The starting design is an 82-residue minibinder against a MarR/EmrR family transcriptional regulator from Actinomycetes.

Target sequence: MADQMSRSELSDELGRQLRTPFDQVLTDSNRLRIQAALHGLPQSGSIRFTALAKALGLSDGNLSAHLAVLAEVGYVSAEETYTGKRRTRWFSATAMGREAFEGHVQALRIIVDSAKLAERD

Starting binder: MSELQKKIETLKKIFADGDGSKLNKKTLEKMDPLALLSTMFEVANLLAELYQEGDPPSTKDMKFLIRLLVALDKVYERKKAQ

In silico complex, binder last:
């Protein structure tokens, strides 16, 4: 199918795909990286706050602020566990967050595929 | 220089070789998968801005961003598959 399209038509297709807006919550680089890290956890697991901050190289304040935004829109959830009085917070991607991230990456995939066709010329 | 042009020049300084005609493959290969993915979204957004810039967008900048996006994806997909 694509082999039958002219170079001009392929370039117009790239422009059309670029007009589809990305998820604005996940457009922020730090929120994208947070959601991607949670999405990639084995067996849809969870991770401690300090481990997530270390893995992403984010300050505690920066991570906390972005997690609050992601939690507000329903993309991440937090659970707490206790050993005595010591509280540990665990974060995971929700089903809604997983769907949003997958759609976000799929939107990018479509653009990349169009760019590959445009580059051929 | 516009904010869009400044961002494009920054990407050229990071990812293009000294004369600006070739991508620096070593720079791409050093990036972890999350950095690659994040950069791909940034480049896609810049392409969208160029496409909406009114009369003819910079063909040279557009070609650079397209080449960069495709190169980032190639490295990203290889590293994601591990």
């Amino acid at each position: 199918m694509a082999d039958q399209m002219s170079r001009s038509e392929l370039s117009d297709e790239l422009g059309r795909q670029l007009r589809t807006p990305f998820d604005q919550v996940l457009t922020d680089s730090n929120r994208l990286r947070i959601q991607a890290a949670l999405h990639g956890l084995p067996q849809s697991g969870s991770i401690r706050f300090t481990a997530l901050a270390k893995a992403l190289g984010l300050s505690d304040g920066n991570l906390s602020a972005h997690l609050a935004v992601l939690a507000e829109v329903g993309y991440v959830s937090a659970e707490e566990t206790y050993t005595g009085k010591r509280r540990t917070r665990w974060f995971s991607a929700t089903a809604m967050g997983r769907e949003a991230f997958e759609g976000h990456v799929q939107a990018l995939r479509i653009i990349v595929d169009s760019a590959k066709l445009a580059e051929r010329d | 220089m516009s904010e869009l042009q400044k961002k494009i020049e920054t990407l050229k300084k990071i990812f293009a070789d000294g004369d600006g005609s070739k991508l620096n493959k070593k720079t791409l290969e050093k990036m972890d998968p999350l950095a690659l993915l994040s950069t791909m979204f940034e480049v896609a957004n810049l392409l969208a801005e160029l496409y909406q810039e009114g009369d003819p967008p910079s063909t040279k900048d557009m070609k650079f961003l397209i080449r960069l996006l495709v190169a980032l994806d190639k490295v990203y997909e290889r590293k994601k598959a591990q």

The binder's helix 3 lies along target L18, F22, L32 and L108, with binder F41 among the last three. Helix 4 covers target V112 and A115, while binder D73 and E77 form salt bridges with target R109. The structures and binding effects described here, however reasonable, are computed and not measured.

Each variant is compared with the baseline, the best design so far. Mutated residues are always the binder's, and the residues they touch are the target's.

## Variant 1

R67 rests against E119, and E77 pairs with R109. What does R67F/E77L do?

Result: Predicted binding is essentially unchanged. Both new side chains only graze the target and the salt bridge is gone, suggesting that these two charges are dispensable, at least together.

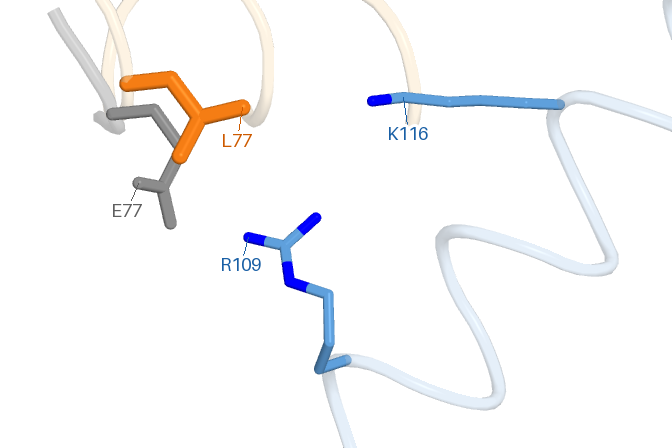
E77L beside R109 and K116, with the old side chain gray, the new one orange and target residues blue. Throughout, dashed lines are the polar contacts of just the one model drawn; the description keeps to bonds found in a majority of the models.

## Variant 2

F41 sits among F22, L32, H104 and L108, and A48 touches L18. How does F41W/A48G fare?

Result: It is predicted to bind more weakly. W41 keeps those neighbors and hydrogen-bonds to H104, but G48 nearly loses L18. Either tryptophan's bulk or glycine's poor packing and helix propensity could be responsible.

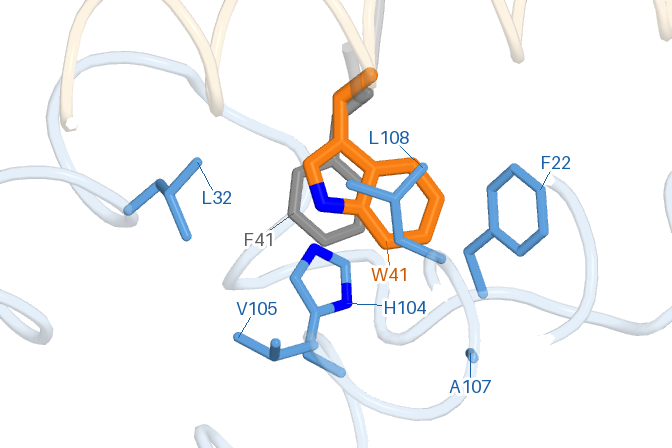
F41W among F22, L32, H104 and L108.

## Variant 3

What if A48, lying against L18, is lengthened by A48K?

Result: The mutation is predicted to strengthen binding and enters the baseline. K48 packs against L18 and F22 and hydrogen-bonds to the backbone of Q17 and T20. Lysine probably suits this helix-to-loop junction because its carbon chain covers nonpolar surface while its amine reaches backbone carbonyls.

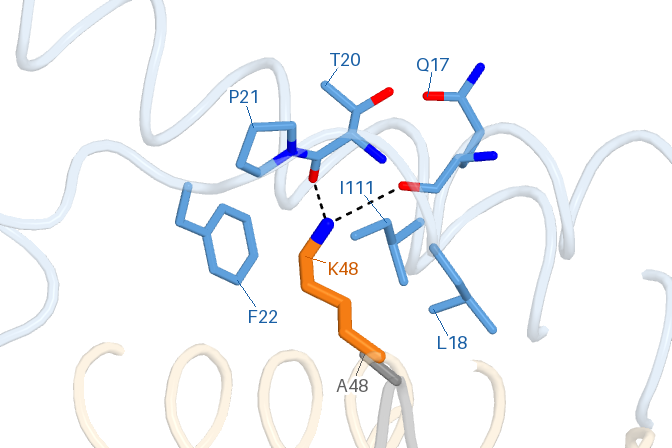
A48K near Q17, L18, T20 and F22.

## Variant 4

L69 contacts V112, and V70 meets A115, K116 and E119. What follows from L69F/V70E?

Result: The predicted effect is negative. F69 adds L108 and R109, and E70 forms a salt bridge with K116 but approaches the like-charged D113. The binder shifts, losing helix 3 contacts with S29, F22 and L108. Crowding or repulsion may be the cause.

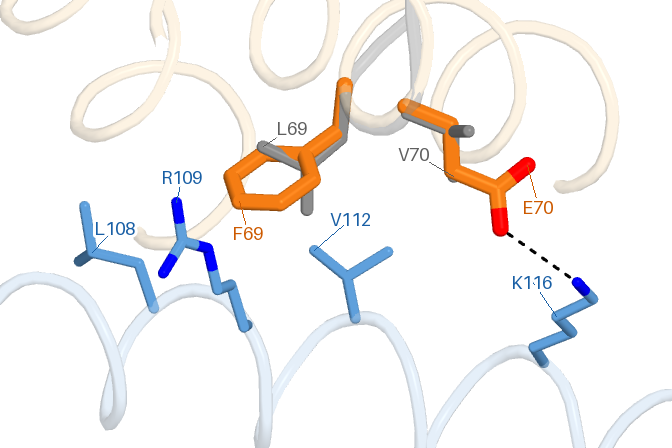
L69F/V70E near L108, R109, V112 and K116, with the old binder laid onto the new pose.

## Variant 5

S38 hydrogen-bonds to S29, and N45 touches F22. What happens with S38V/N45M?

Result: This variant outperforms in silico and becomes the baseline. V38 packs against R33, M45 spans F22 and T27, and binder E42 takes over the bond to S29. Added nonpolar contact plausibly helps, though neither mutation can be credited alone.

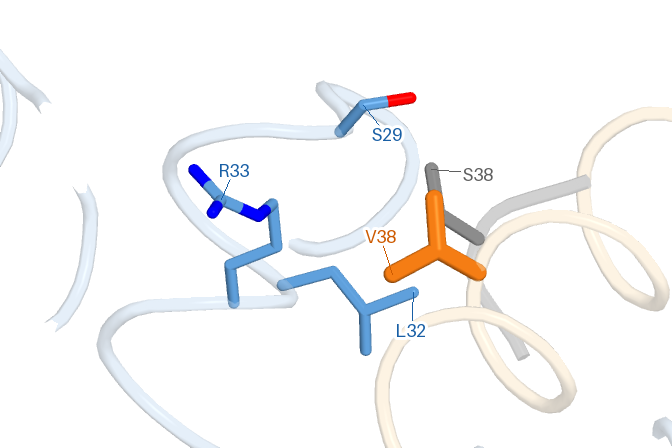
S38V beside S29, L32 and R33.

## Variant 6

L34 leans on R33, and L69 on V112. How do the aromatic rings of L34F/L69Y compare?

Result: Binding is predicted to be far weaker. F34 trades R33 for L56, Y69 gains no new partner, and binder L47 loses L18. The rings may disturb the fit of the helices.

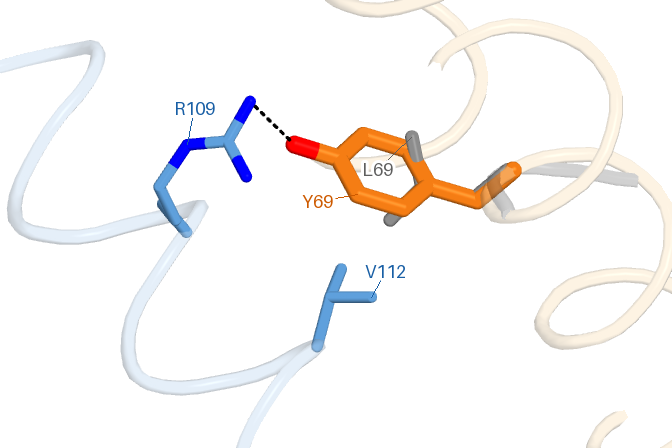
L69Y near R109 and V112, with the old binder laid onto the new pose.

## Variant 7

L37 now only brushes F101 and L108, while L47 packs against L18. What does L37P/L47E do?

Result: It underperforms badly in silico. P37 just grazes L108, and E47 scarcely reaches L18 or I111. Proline can distort a helix and glutamate is ill suited to nonpolar surroundings, so either could contribute.

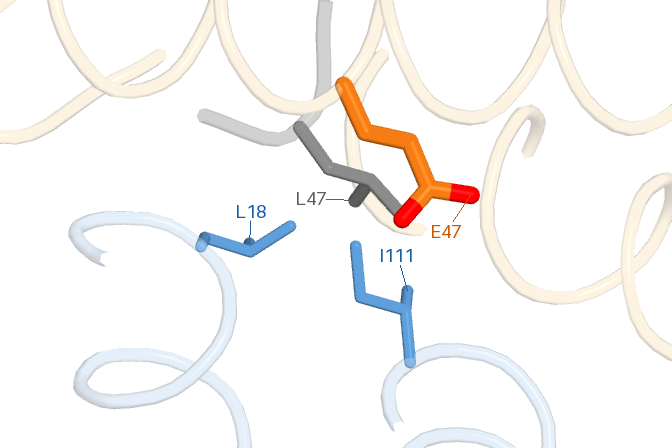
L47E near L18 and I111.

## Variant 8

L34 touches R33. What is the effect of L34Y alone?

Result: The variant is predicted to bind more weakly. Y34 keeps R33, hydrogen-bonds to its backbone and adds A36. These gains do not explain the decline; a rigid ring may simply fit poorly here.

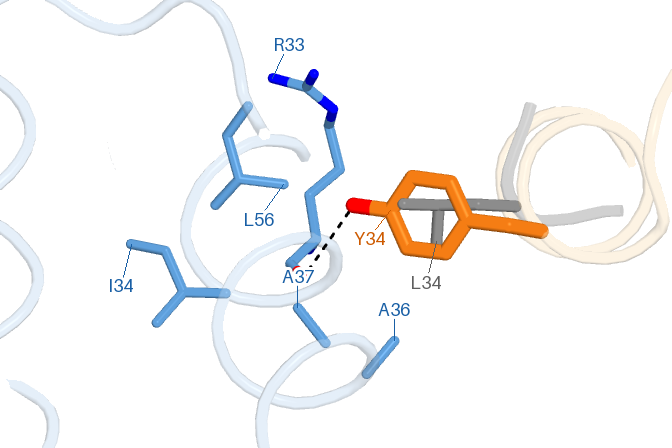
L34Y beside R33 and A36.

## Variant 9

F41 occupies the pocket of F22, L32, H104 and L108. How does F41I fare there?

Result: It is predicted to weaken binding greatly. I41 touches the same residues, so the contacts offer no explanation.

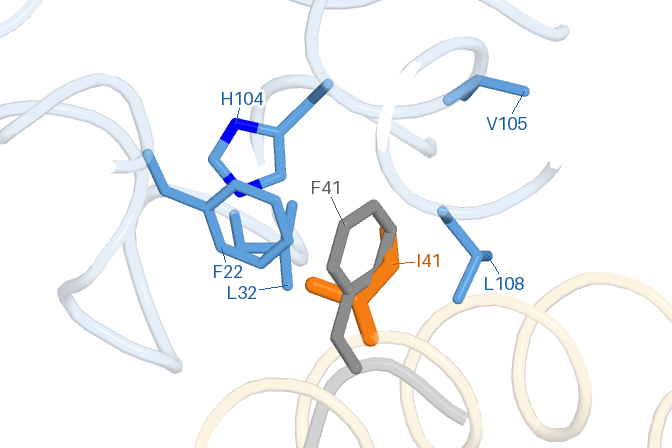
F41I among F22, L32, H104 and L108.

## Variant 10

Q52 has no lasting contact with the target. Does Q52L matter?

Result: The predicted effect is neutral. L52 only skims R19, probably lying too far out to bury much surface.

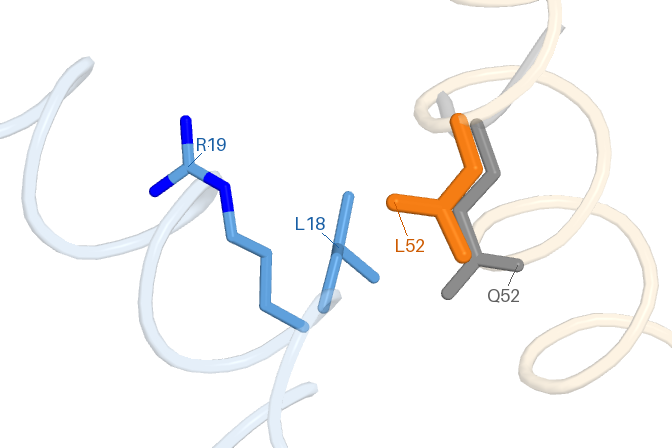
Q52L near L18 and R19.

## Variant 11

M45 lies across F22 and T27. What does M45K change?

Result: It performs on a par with the baseline in silico. K45 keeps both contacts and hydrogen-bonds to the T27 backbone. Lysine's long chain apparently substitutes for methionine's.

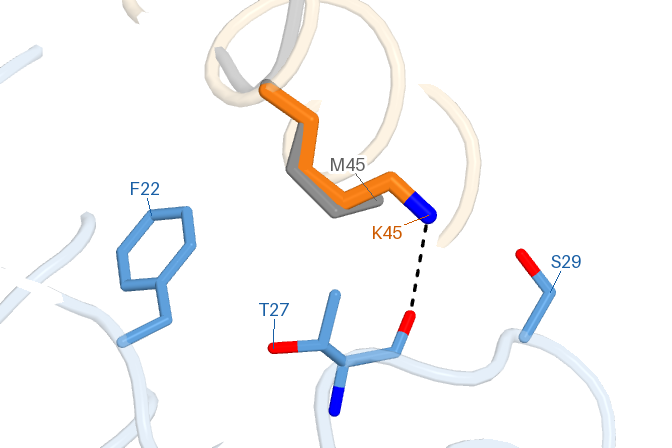
M45K beside F22 and T27.

## Variant 12

What if F41, amid F22, L32, H104 and L108, becomes small and polar through F41T?

Result: Predicted binding stays about level. T41 loses L108 but hydrogen-bonds to H104, and binder L37 and V38 close in on L32. This repacking may compensate. Given isoleucine's outcome, size alone cannot explain this pocket's preferences.

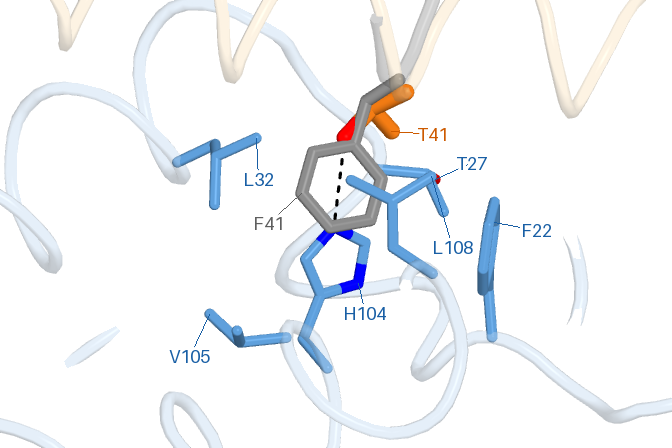
F41T among F22, L32, H104 and L108.

## Variant 13

L34 contacts R33, and A44 contacts F22. How does L34F/A44S compare?

Result: The pair is predicted to weaken binding. F34 leaves R33 and hardly touches A36, S44 meets F22 and I111, and binder E42 loses its bond to S29. An awkward ring or a hydroxyl in nonpolar surroundings could account for it.

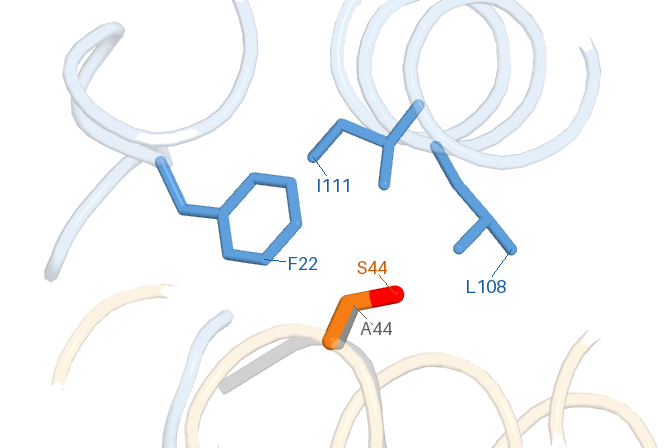
A44S near F22, L108 and I111.

## Variant 14

Y51 packs against G15, L18 and R19 and hydrogen-bonds to R19. What comes of Y51L?

Result: There is no clear predicted change. L51 gives up R19 but retains G15 and L18, suggesting that covering those two is enough.

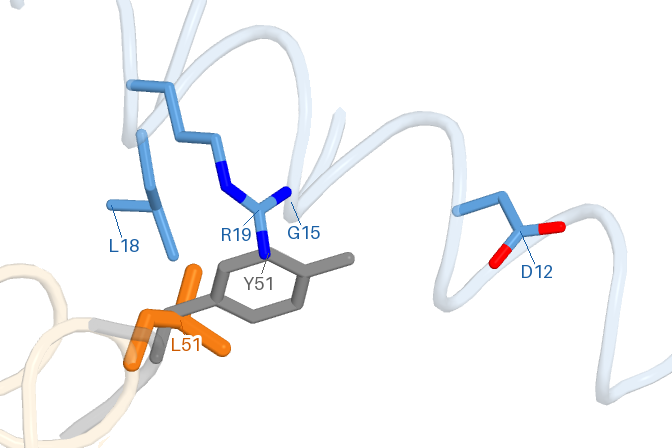
Y51L beside G15, L18 and R19.

## Variant 15

M40 rests on L108, and A44 on F22. What does M40L/A44K do?

Result: It underperforms in silico. L40 keeps L108, while K44 reaches L18, F22, L108 and I111, and binder M45 loses F22 and T27. Burying a charge and displacing a neighbor are plausible costs, though M40L may also contribute.

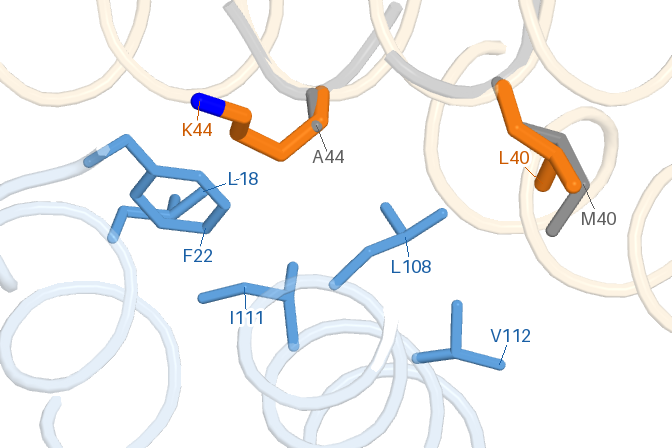
M40L/A44K among L18, F22, L108 and I111.

## Variant 16

L34 lies against R33. How does its isomer fare in L34I?

Result: Binding is predicted to be much the same. I34 keeps R33 and adds A36 and A37. This site seems to accept aliphatic side chains more readily than rings.

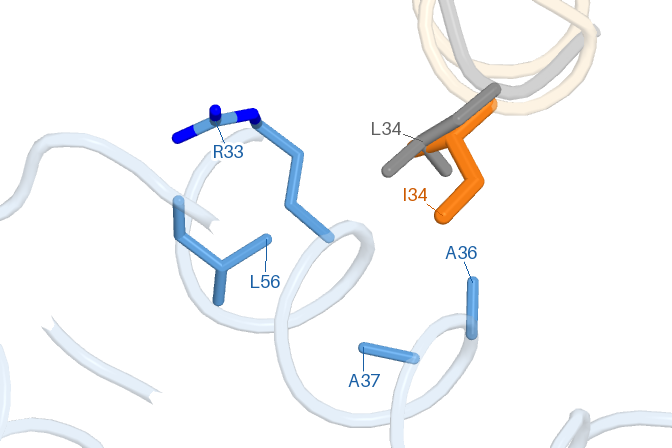
L34I beside R33, A36 and A37.

## Variant 17

L37 makes only glancing contact with F101 and L108. What happens with L37Y?

Result: The predicted effect is strongly negative. Y37 packs against L32, F101, H104, V105 and L108 and hydrogen-bonds to H104, but binder F41 loses L108 and binder I66 loses L14. The ring may wedge the interface apart despite its own contacts.

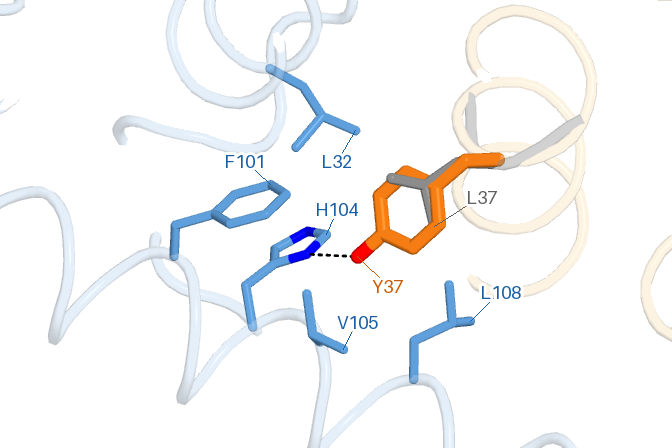
L37Y among L32, F101, H104, V105 and L108.

## Variant 18

L37 skims F101 and L108, and M40 packs against L108. What does L37I/M40W yield?

Result: It is predicted to bind far more weakly. I37 meets F101 and W40 spreads over V105, L108 and V112, while binder L47, I66 and V70 lose L18, L14 and E119, respectively. Tryptophan may prop the helices away, but its effect cannot be separated from isoleucine's.

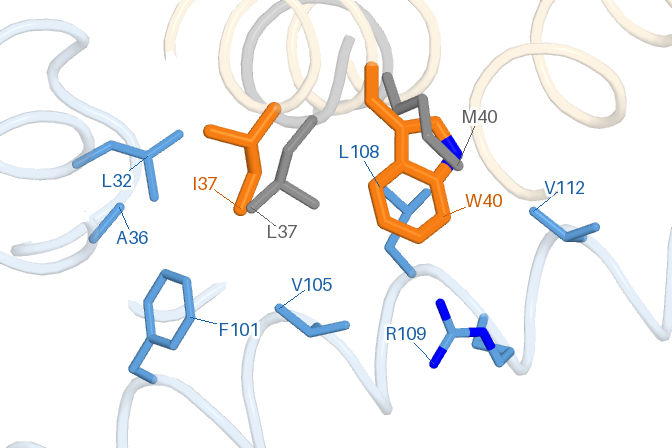
L37I/M40W near F101, V105, L108 and V112.

## The final design

The best design is variant 5, carrying S38V/N45M/A48K. It is predicted to bind more tightly than the start, with a confidently modelled interface.

Final binder: MSELQKKIETLKKIFADGDGSKLNKKTLEKMDPLALLVTMFEVAMLLKELYQEGDPPSTKDMKFLIRLLVALDKVYERKKAQ

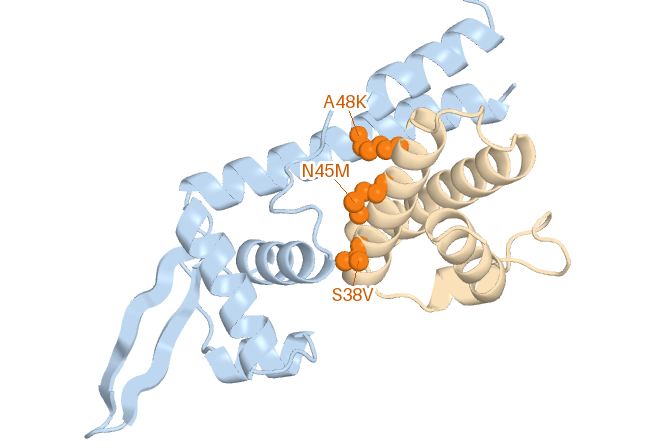
The final complex, with the target pale blue, the binder pale orange and side chains that differ from the start as orange spheres.

## What the target wants

The predictions favor a binder whose helix 3 covers target L18, F22, L32 and L108 without crowding them. The clearest gain is lysine at binder position 48, combining packing with backbone hydrogen bonds. Valine at 38 and methionine at 45 help as a pair, and lysine serves equally at 45. Position 41 accepts phenylalanine or threonine but not isoleucine, position 34 leucine or isoleucine, and position 51 tyrosine or leucine.

On helix 4, binder I66, L69 and V70 provide nonpolar cover around target V112 and A115, and binder D73, never varied, pairs with target R109 and K116. Binder positions 52, 67 and 77 appear tolerant.

The predictions disfavor tyrosine at binder positions 34 and 37. On the weaker evidence of paired mutations, they also favor keeping binder L37, M40, A44 and L47, and avoiding rings at 69 and glutamate at 70. Extra contacts from a bulky side chain often come with losses elsewhere along the interface.